The target is a DUF4158 domain-containing protein from Gammaproteobacteria, and the sequence used may cover only one domain of it.

Target sequence: MPIDFLTEEQKQNYGRYAAEPNEVQLSRYFILDENDLIFIAQRRGDQNRLGIALQLTSVRFLGAFLPDLALVPHNVQTFVATQLSISRTDILAEYAKREPTRWEHYAQIKKYGTVANSRW

The binding site is formed by helices and adjoining loops from two stretches of the target chain. The binder is a nanobody (VHH) of 120 residues, numbered sequentially rather than by an antibody scheme.

Starting design: EVQLVESGGGVVQPGGSLRLSCAASGFLTLLYKMYWYRQAAGIERELIASIWGGGPTKYVDSVKGRFTISRDNSENTMYLQMNSLRAEDTGLYYCAAASLLNLDETIDYWGQGTLVTVSS

The predicted pose of the binder on its target:
């Protein structure tokens, strides 16, 4: 994707979090809508649901997938987890142990973005 | 300065309808799980409906099909449409907000309440 099609936030943060997103950024990029929730719910286990949701929202905000979800700020982890009714974020360690799952989630997010939601 | 201001309460006959409003200032309701509670005389405050994030709603069984919670993000206001009212719906109705940035969902803000009286 040519750089001039990136959002202002994607240009500023491309590929990594430079700071914790503020309230405006949280409301713009990190709210999960009904279609997102249906998509996420198709994963088995809370660690996979939280992991794919963090990748989905991080792609929206950063323009790229993260190689390690430990790089996601704690306020984002909490904000996304609470929307999924997940009471703890330390379950992400279980997500990190399964590298093939991460690659599957990248593919699933790309497909979701082209079929169900073209805002990206 | 944070405020939650309820309105729309009143006296109504059984089978009637009322629409309650909860106007918020000082925070964005989109970043919060928003609730309606009610309290009848001599009884503990009861959660009756919630709405959060991208729009999921939940209701206690006693109001399902009769009450509808909704939110207008442009007005930063939550509503409760109450239809087919019964005498047991009489009570003080409160709106409440819990930040999506807190995993424990502690209520951060309460309104003052609006009185609903259903009498024959």
């Amino acid at each position: 994707m040519p750089i001039d099609f990136l959002t202002e936030e994607q240009k500023q943060n491309y590929g990594r979090y430079a700071a914790e997103p503020n309230e405006v950024q949280l409301s713009r990029y990190f709210i999960l809508d009904e279609n997102d929730l249906i998509f996420i719910a198709q994963r088995r286990g809370d660690q996979n649901r939280l992991g794919i949701a963090l990748q989905l929202t991080s792609v929206r905000f950063l323009g790229a997938f993260l190689p390690d979800l430990a790089l996601v700020p704690h306020n984002v982890q909490t904000f996304v987890a609470t929307q999924l009714s997940i009471s703890r974020t330390d379950i992400l360690a279980e997500y990190a142990k399964r590298e093939p799952t991460r690659w599957e989630h990248y593919a699933q997010i790309k497909k979701y973005g082209t079929v169900a939601n073209s805002r990206w | 300065e944070v405020q939650l201001v309820e309105s729309g309460g009143g006296v109504v006959q059984p089978g009637g309808s009322l629409r309650l409003s909860c106007a918020a200032s000082g925070f964005l309701t989109l970043l919060y799980k928003m609730y309606w509670y009610r309290q009848a005389a001599g009884i503990e405050r009861e959660l009756i409906a919630s709405i959060w994030g991208g729009g999921p709603t939940k209701y206690v069984d006693s109001v399902k099909g009769r009450f509808t919670i909704s939110r207008d993000n442009s007005e930063n206001t939550m509503y409760l449409q109450m239809n087919s009212l019964r005498a047991e719906d009489t009570g003080l109705y409160y709106c409440a907000a819990a930040s999506l940035l807190n995993l424990d969902e502690t209520i951060d803000y309460w309104g003052q309440g609006t009185l609903v009286t259903v009498s024959s």

All structures and outcomes here are computational predictions, and none has been confirmed by experiment.

In the starting complex, the binder's CDR1 places L30 against target I31 and L31 against target E23, L26, S27 and F79. CDR2 meets target L32 and L37, while CDR3 lies mainly along the target helix that carries F79 and T82. Each round alters the reference, meaning the best design so far, and is compared with it.

## Round 1: W52L

W52L replaces a CDR2 tryptophan that only grazes target Q83 and S85. The prediction flags a large possible gain in affinity, and the variant becomes the reference.

Binder L52 packs against target Q83, and binder P56 gains contact with target E34, although the backbone hydrogen bond between binder G54 and target L32 is lost. The smaller leucine probably fits beside Q83 better than the bulky indole does.

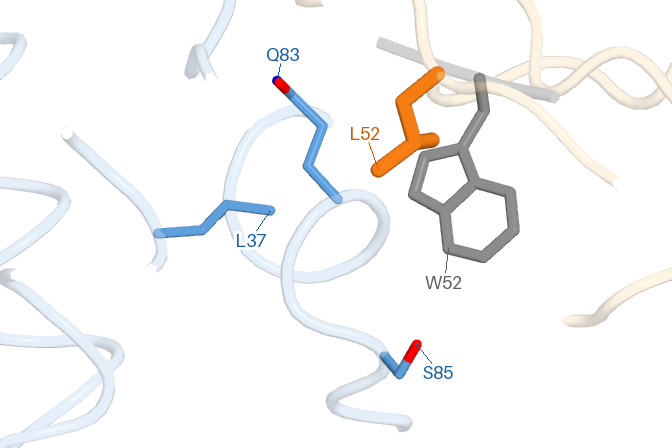
W52L beside target L37, Q83 and S85, with the old side chain in gray, the new one in orange and target residues in blue. Throughout, dashed lines are the polar contacts of just the one model drawn; the description keeps to bonds found in a majority of the models.

## Round 2: S99H, L101H and L103Q

These changes fall in CDR3, where S99 skims target T82, L101 rests on target N75 and F79, and L103 rests on target T78 and S87. With all three, the modelled complex seems far more loosely bound, and the reference stands.

No reliable binding pose emerges. Exchanging two leucines for polar residues plausibly removes hydrophobic packing, but the individual effects cannot be separated.

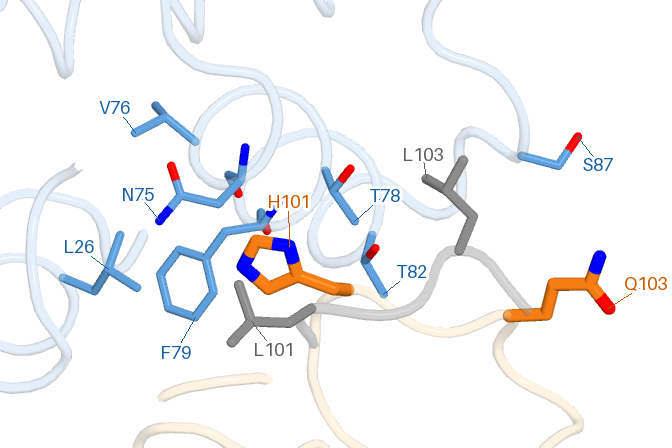
L101H and L103Q, laid onto the reference pose, near target L26, N75, T78, F79 and S87.

## Round 3: P56A, L100I and L103P

Binder P56 lies against target D33, E34 and L37, and binder L103 against target T78 and S87. Binder L100 contacts target F79, T82 and Q83 and makes a backbone hydrogen bond to T82. Introducing P56A, L100I and L103P sharply lowers predicted affinity, so none is kept.

The variant cannot be placed with confidence. A β-branched isoleucine and a proline could both distort CDR3, although neither is tested alone.

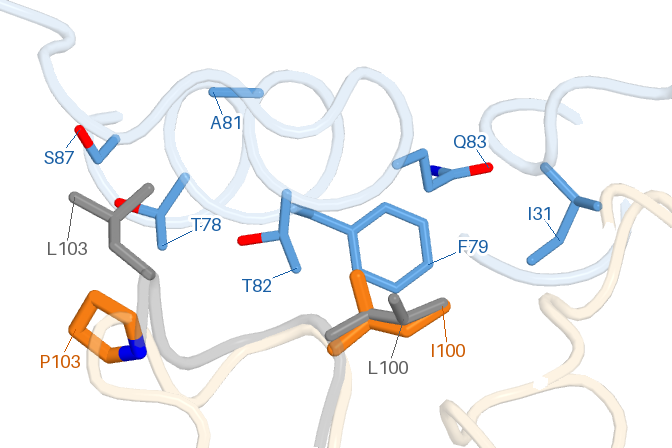
L100I and L103P with target T78, F79, T82, Q83 and S87.

## Round 4: G54E, P56I and L103Q

Binder G54 sits lightly against target I31 through E34, binder P56 meets target D33, E34 and L37, and binder L103 meets target T78 and S87. Engineered into the reference, G54E, P56I and L103Q greatly loosen computed binding and are dropped.

The pose is too uncertain to assign contacts. Possible causes include a glutamate placed near the target's acidic D33 and E34, and the loss of a CDR3 leucine.

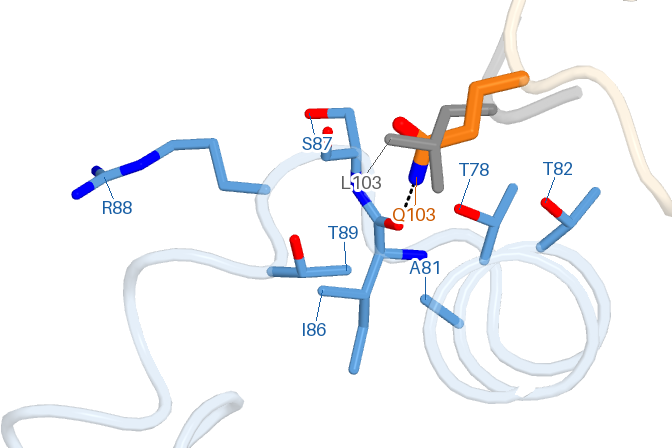
L103Q with target T78, A81, T82, S87 and T89.

## Round 5: G53N

G53N adds a side chain to a CDR2 glycine in marginal contact with target I31. The change is flagged for a large predicted loss of affinity and is not retained.

Binder N53 does pack on target I31, so added contact is evidently not enough. A polar amide may be a poor partner for this hydrocarbon side chain, which offers no hydrogen bonds to replace those made with water.

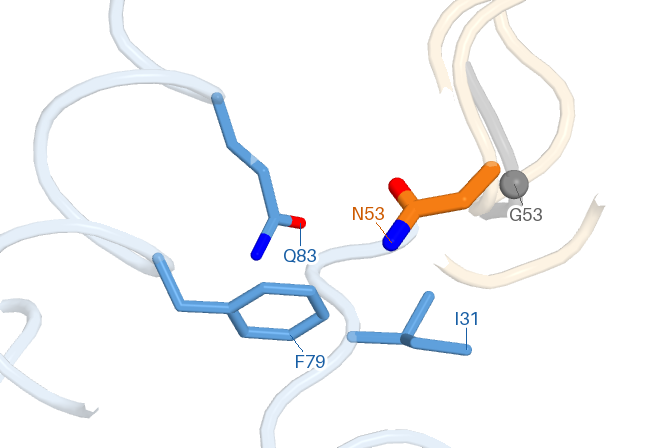
G53N with target I31, F79 and Q83.

## Round 6: L101W

L101W enlarges a CDR3 residue that lies on target N75 and F79. With this change, the complex is predicted to be much more loosely bound, and leucine stays.

Binder W101 keeps both contacts and reaches target L26, while binder L31 loses its own contact with L26. The indole may be too large for the space shared by CDR1 and CDR3.

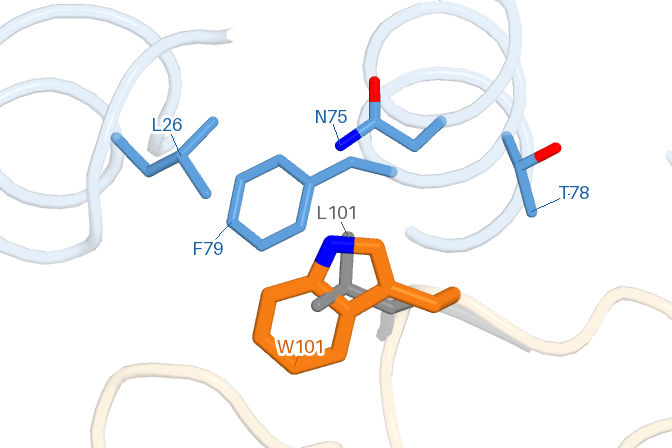
L101W with target L26, N75, T78 and F79.

## Round 7: L100G

L100G removes the side chain of a residue that packs against target F79, T82 and Q83 and forms a backbone hydrogen bond to T82. Introducing it lowers the binder's computed affinity greatly, and the reference is unchanged.

No dependable pose is obtained. Glycine can still form backbone hydrogen bonds, so the likelier causes are lost packing and a more flexible CDR3.

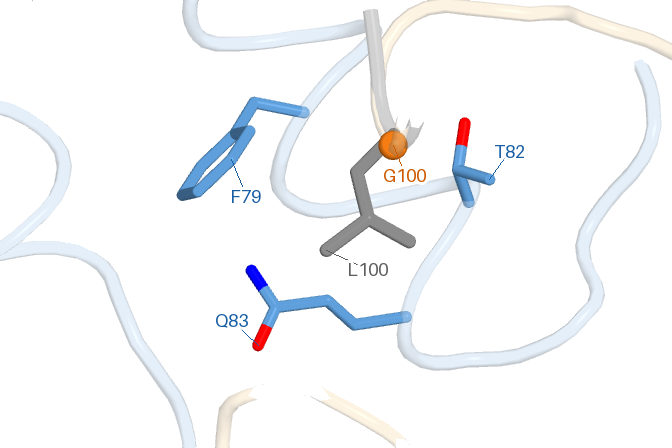
L100G, laid onto the reference pose, with target F79, T82 and Q83.

## Round 8: T29S and G53P

Binder T29 in CDR1 has no persistent contact with the target, and binder G53 only brushes target I31. Built into the reference, T29S and G53P tighten predicted binding, and both are carried forward.

Binder P53 now packs on target I31, whereas S29 still has no steady partner. Binder L31 loses contact with target L26, as does binder L101 with target N75. Unlike asparagine, proline offers I31 a nonpolar surface and may stiffen CDR2. It is the more plausible contributor, though no variant tests it alone.

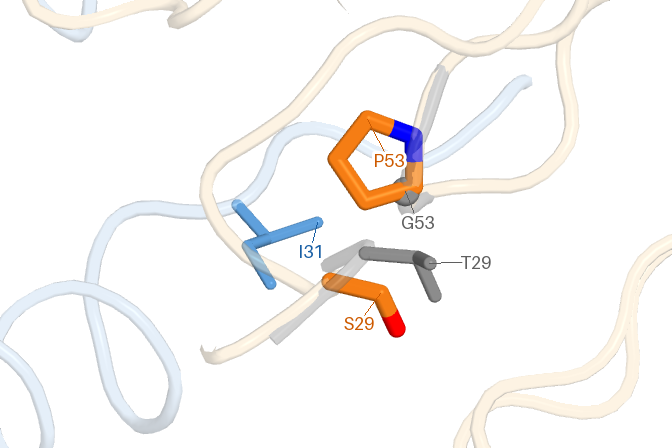
G53P and T29S, shown with target I31.

## Round 9: L101I

L101I substitutes an isomer for a leucine that now packs only against target F79. The prediction flags a large possible drop in affinity, and the change is discarded.

Binder I101 makes a backbone hydrogen bond to target T78 but no longer packs on F79. Together with L101W, this suggests that the position depends on the shape of leucine as well as its hydrophobicity.

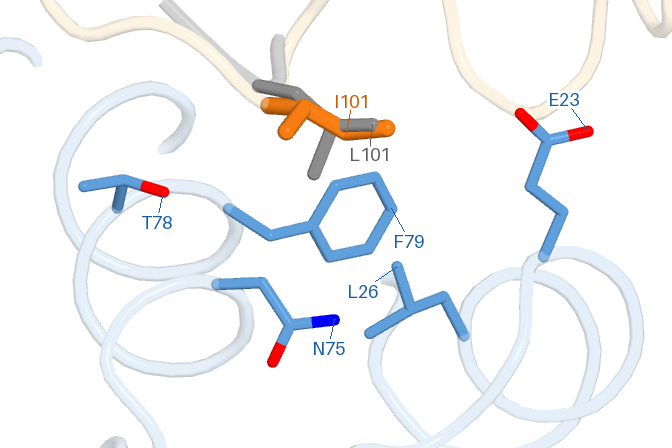
L101I with target E23, L26, N75, T78 and F79.

## Round 10: G54P and N102D

Binder G54 makes glancing contact with target I31 through E34, as binder N102 does with target T78 and T82. With G54P and N102D, the modelled complex appears far less tightly bound, so the reference holds.

Binder P54 presses on target L32, L37 and Q83, while D102 remains peripheral. Binder L101 regains target N75, but binder L30 loses target S27 and binder P56 loses target D33 and E34. Proline may displace CDR2, although this round alone cannot apportion the effect.

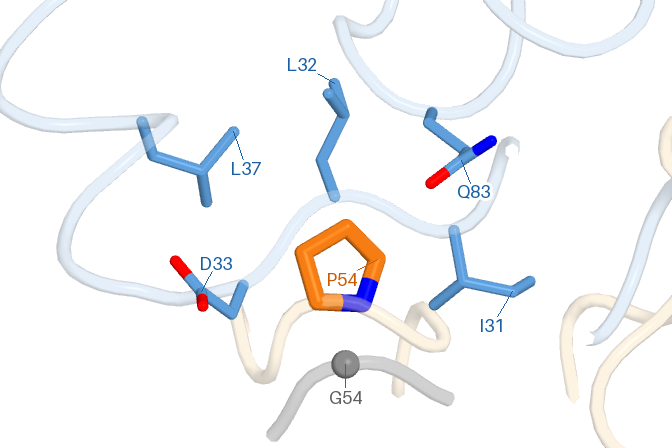
G54P with target I31, L32, D33, L37 and Q83.

## Round 11: L28N, P56A and E105L

These changes span all three CDRs. Binder L28 rests on target E23, binder P56 rests on target D33, E34 and L37, and binder E105 has no stable contact. Introducing L28N, P56A and E105L raises predicted affinity, and the variant becomes the reference.

Binder L105 packs against target T82, and binder L101 recovers target L26 and N75. Binder N28 only grazes target E23 and S27, and binder A56 only grazes target E34 and L37. A broader nonpolar face on CDR3 may outweigh the lighter contacts elsewhere, but the gain belongs to the three changes together.

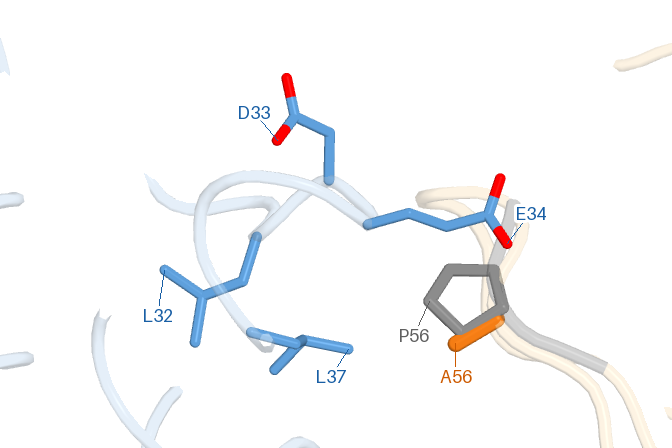
P56A with target L32, D33, E34 and L37.

## Round 12: G54F and L103T

Binder G54 still skims target I31 through E34, and binder L103 now lies on target T78, S87 and T89. Engineered into the reference, G54F and L103T loosen computed binding severely, and neither is kept.

Binder F54 contacts target I31 and D33, and binder L31 regains target L26, but binder T103 packs only on target S87. Threonine is probably too short to span the patch that leucine covers, and the aromatic ring may also crowd CDR2.

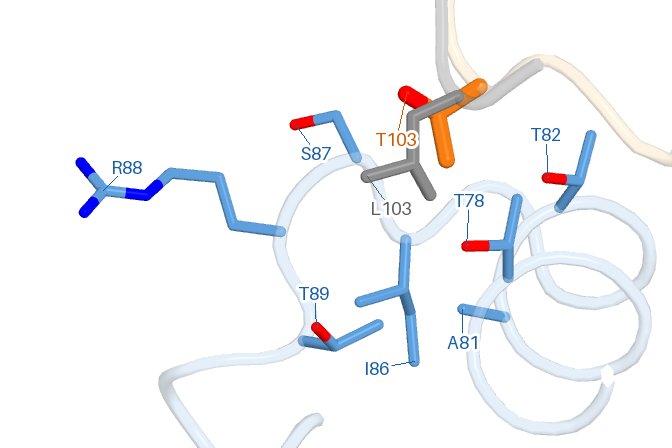
L103T with target T78, A81, T82, S87 and T89.

## Round 13: N102D

N102D alone puts a negative charge on a CDR3 residue at the fringe of target T78 and T82. It is flagged as probably neutral for predicted affinity, and the reference stays.

Binder D102 keeps the same faint contacts. This tolerance points to G54P as the cause of the loss in round 10, although the reference has changed since then.

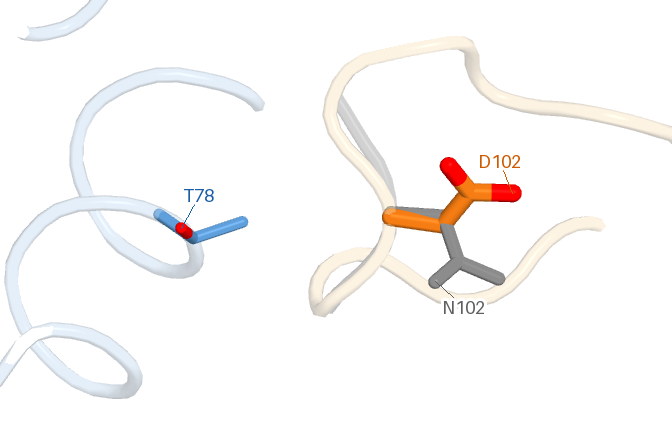
N102D beside target T78.

## Round 14: G55K and N102H

Binder G55 lightly touches target E34, and binder N102 lightly touches target T78 and T82. With G55K and N102H, the modelled complex seems about as tightly bound as before, and the pair is not adopted.

Both new residues keep those marginal contacts. The lysine shows no salt bridge to target E34, perhaps because it remains largely in solvent.

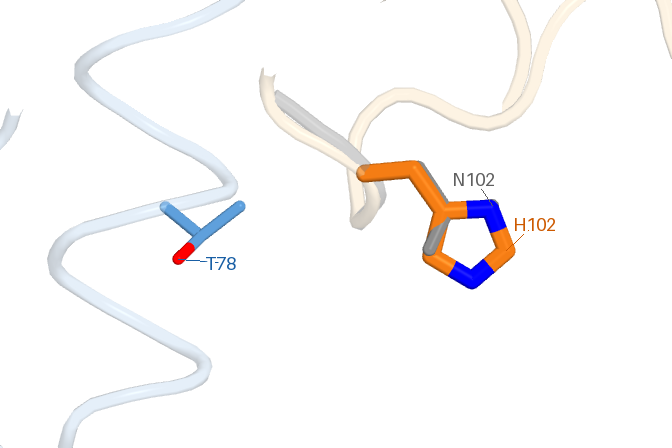
N102H beside target T78.

## Round 15: G54Y and L103A

G54Y enlarges the glycine bordering target I31 through E34, and L103A shortens the leucine covering target T78, S87 and T89. Introducing the pair greatly lowers expected affinity, and the reference is retained.

Binder Y54 rests on target I31 and D33, while binder A103 scarcely reaches target T78, T82 and S87. As in round 12, added bulk in CDR2 and lost packing in CDR3 could each be responsible.

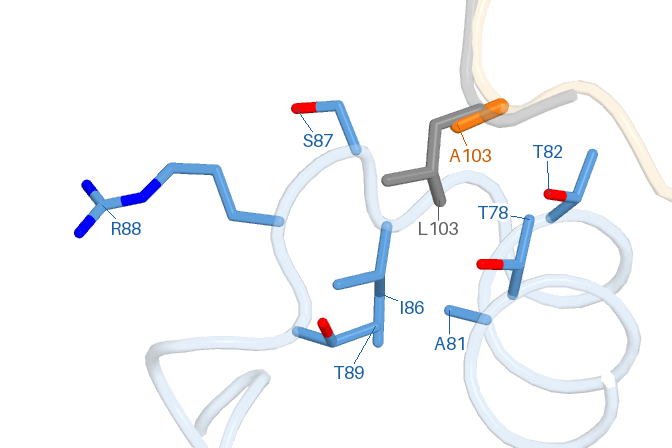
L103A with target T78, A81, T82, S87 and T89.

## Round 16: G55A

G55A adds a methyl group to the CDR2 glycine that brushes target E34. Placed in the reference, it roughly preserves predicted binding and is not carried forward.

Binder A55 has the same slight contact with target E34. As with lysine, the side chain appears to add little to the interface.

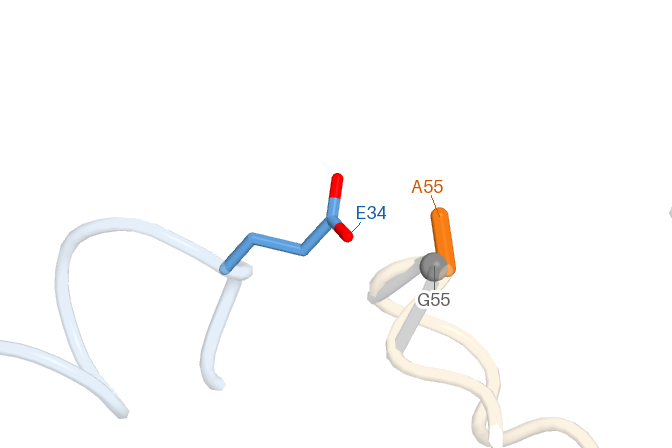
G55A beside target E34.

## Round 17: S29T and N102D

S29T restores the starting residue at a position with no steady target contact, and N102D again alters the residue bordering target T78 and T82. The prediction flags little or no change in affinity, and the reference stands.

Binder T29 gains no lasting contact, and binder D102 remains peripheral. Because N102D is also neutral alone, serine and threonine seem interchangeable at position 29, which supports G53P as the source of the gain in round 8.

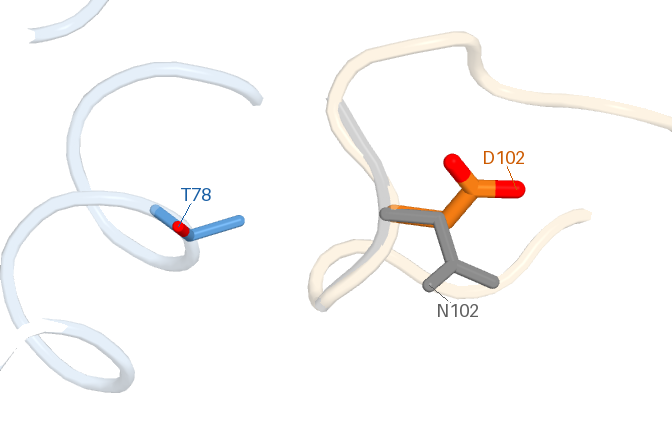
N102D with target T78.

## Final design and interface preferences

The best design is the round 11 variant, which carries L28N, T29S, W52L, G53P, P56A and E105L. Its interface is modelled with confidence, and it is predicted to bind far more tightly than the starting design.

Final sequence: EVQLVESGGGVVQPGGSLRLSCAASGFNSLLYKMYWYRQAAGIERELIASILPGGATKYVDSVKGRFTISRDNSENTMYLQMNSLRAEDTGLYYCAAASLLNLDLTIDYWGQGTLVTVSS

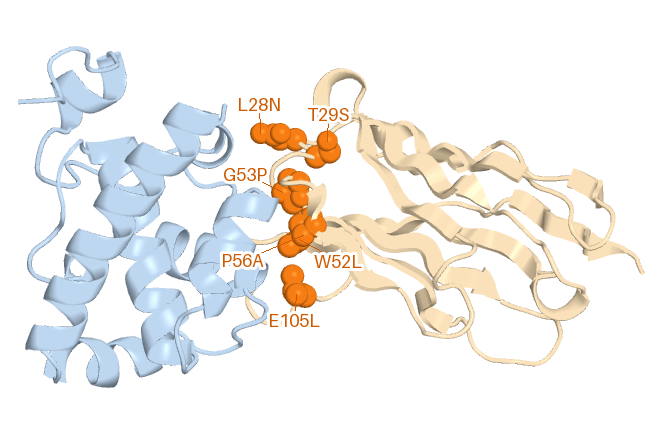
The final complex, with the target in pale blue, the binder in pale orange and side chains that differ from the start as orange spheres.

The predictions favor a binder that covers this site with medium-sized aliphatic side chains. In CDR3, L100 packs on target F79, T82 and Q83 and makes a backbone hydrogen bond to T82. Binder L101 covers target L26, N75 and F79, binder L103 covers target T78, S87 and T89, and binder L105 adds contact with target T82. Single changes support leucine at positions 100 and 101, whereas the evidence at 103 and 105 comes only from combined changes.

In CDR1, L30 meets target S27 and I31, and L31 meets target E23, S27 and F79, although neither leucine is varied. In CDR2, the predictions favor compact nonpolar residues, with L52 against target Q83 and P53 against target I31. Binder positions 29, 55 and 102 appear to tolerate the substitutions tried.

The predictions disfavor tryptophan at binder positions 52 and 101, isoleucine at 101, asparagine at 53 and glycine at 100. Every variant that replaces binder G54 or L103 also fares much worse, though always alongside other changes, so the favored choice is to keep glycine at 54 and leucine at 103.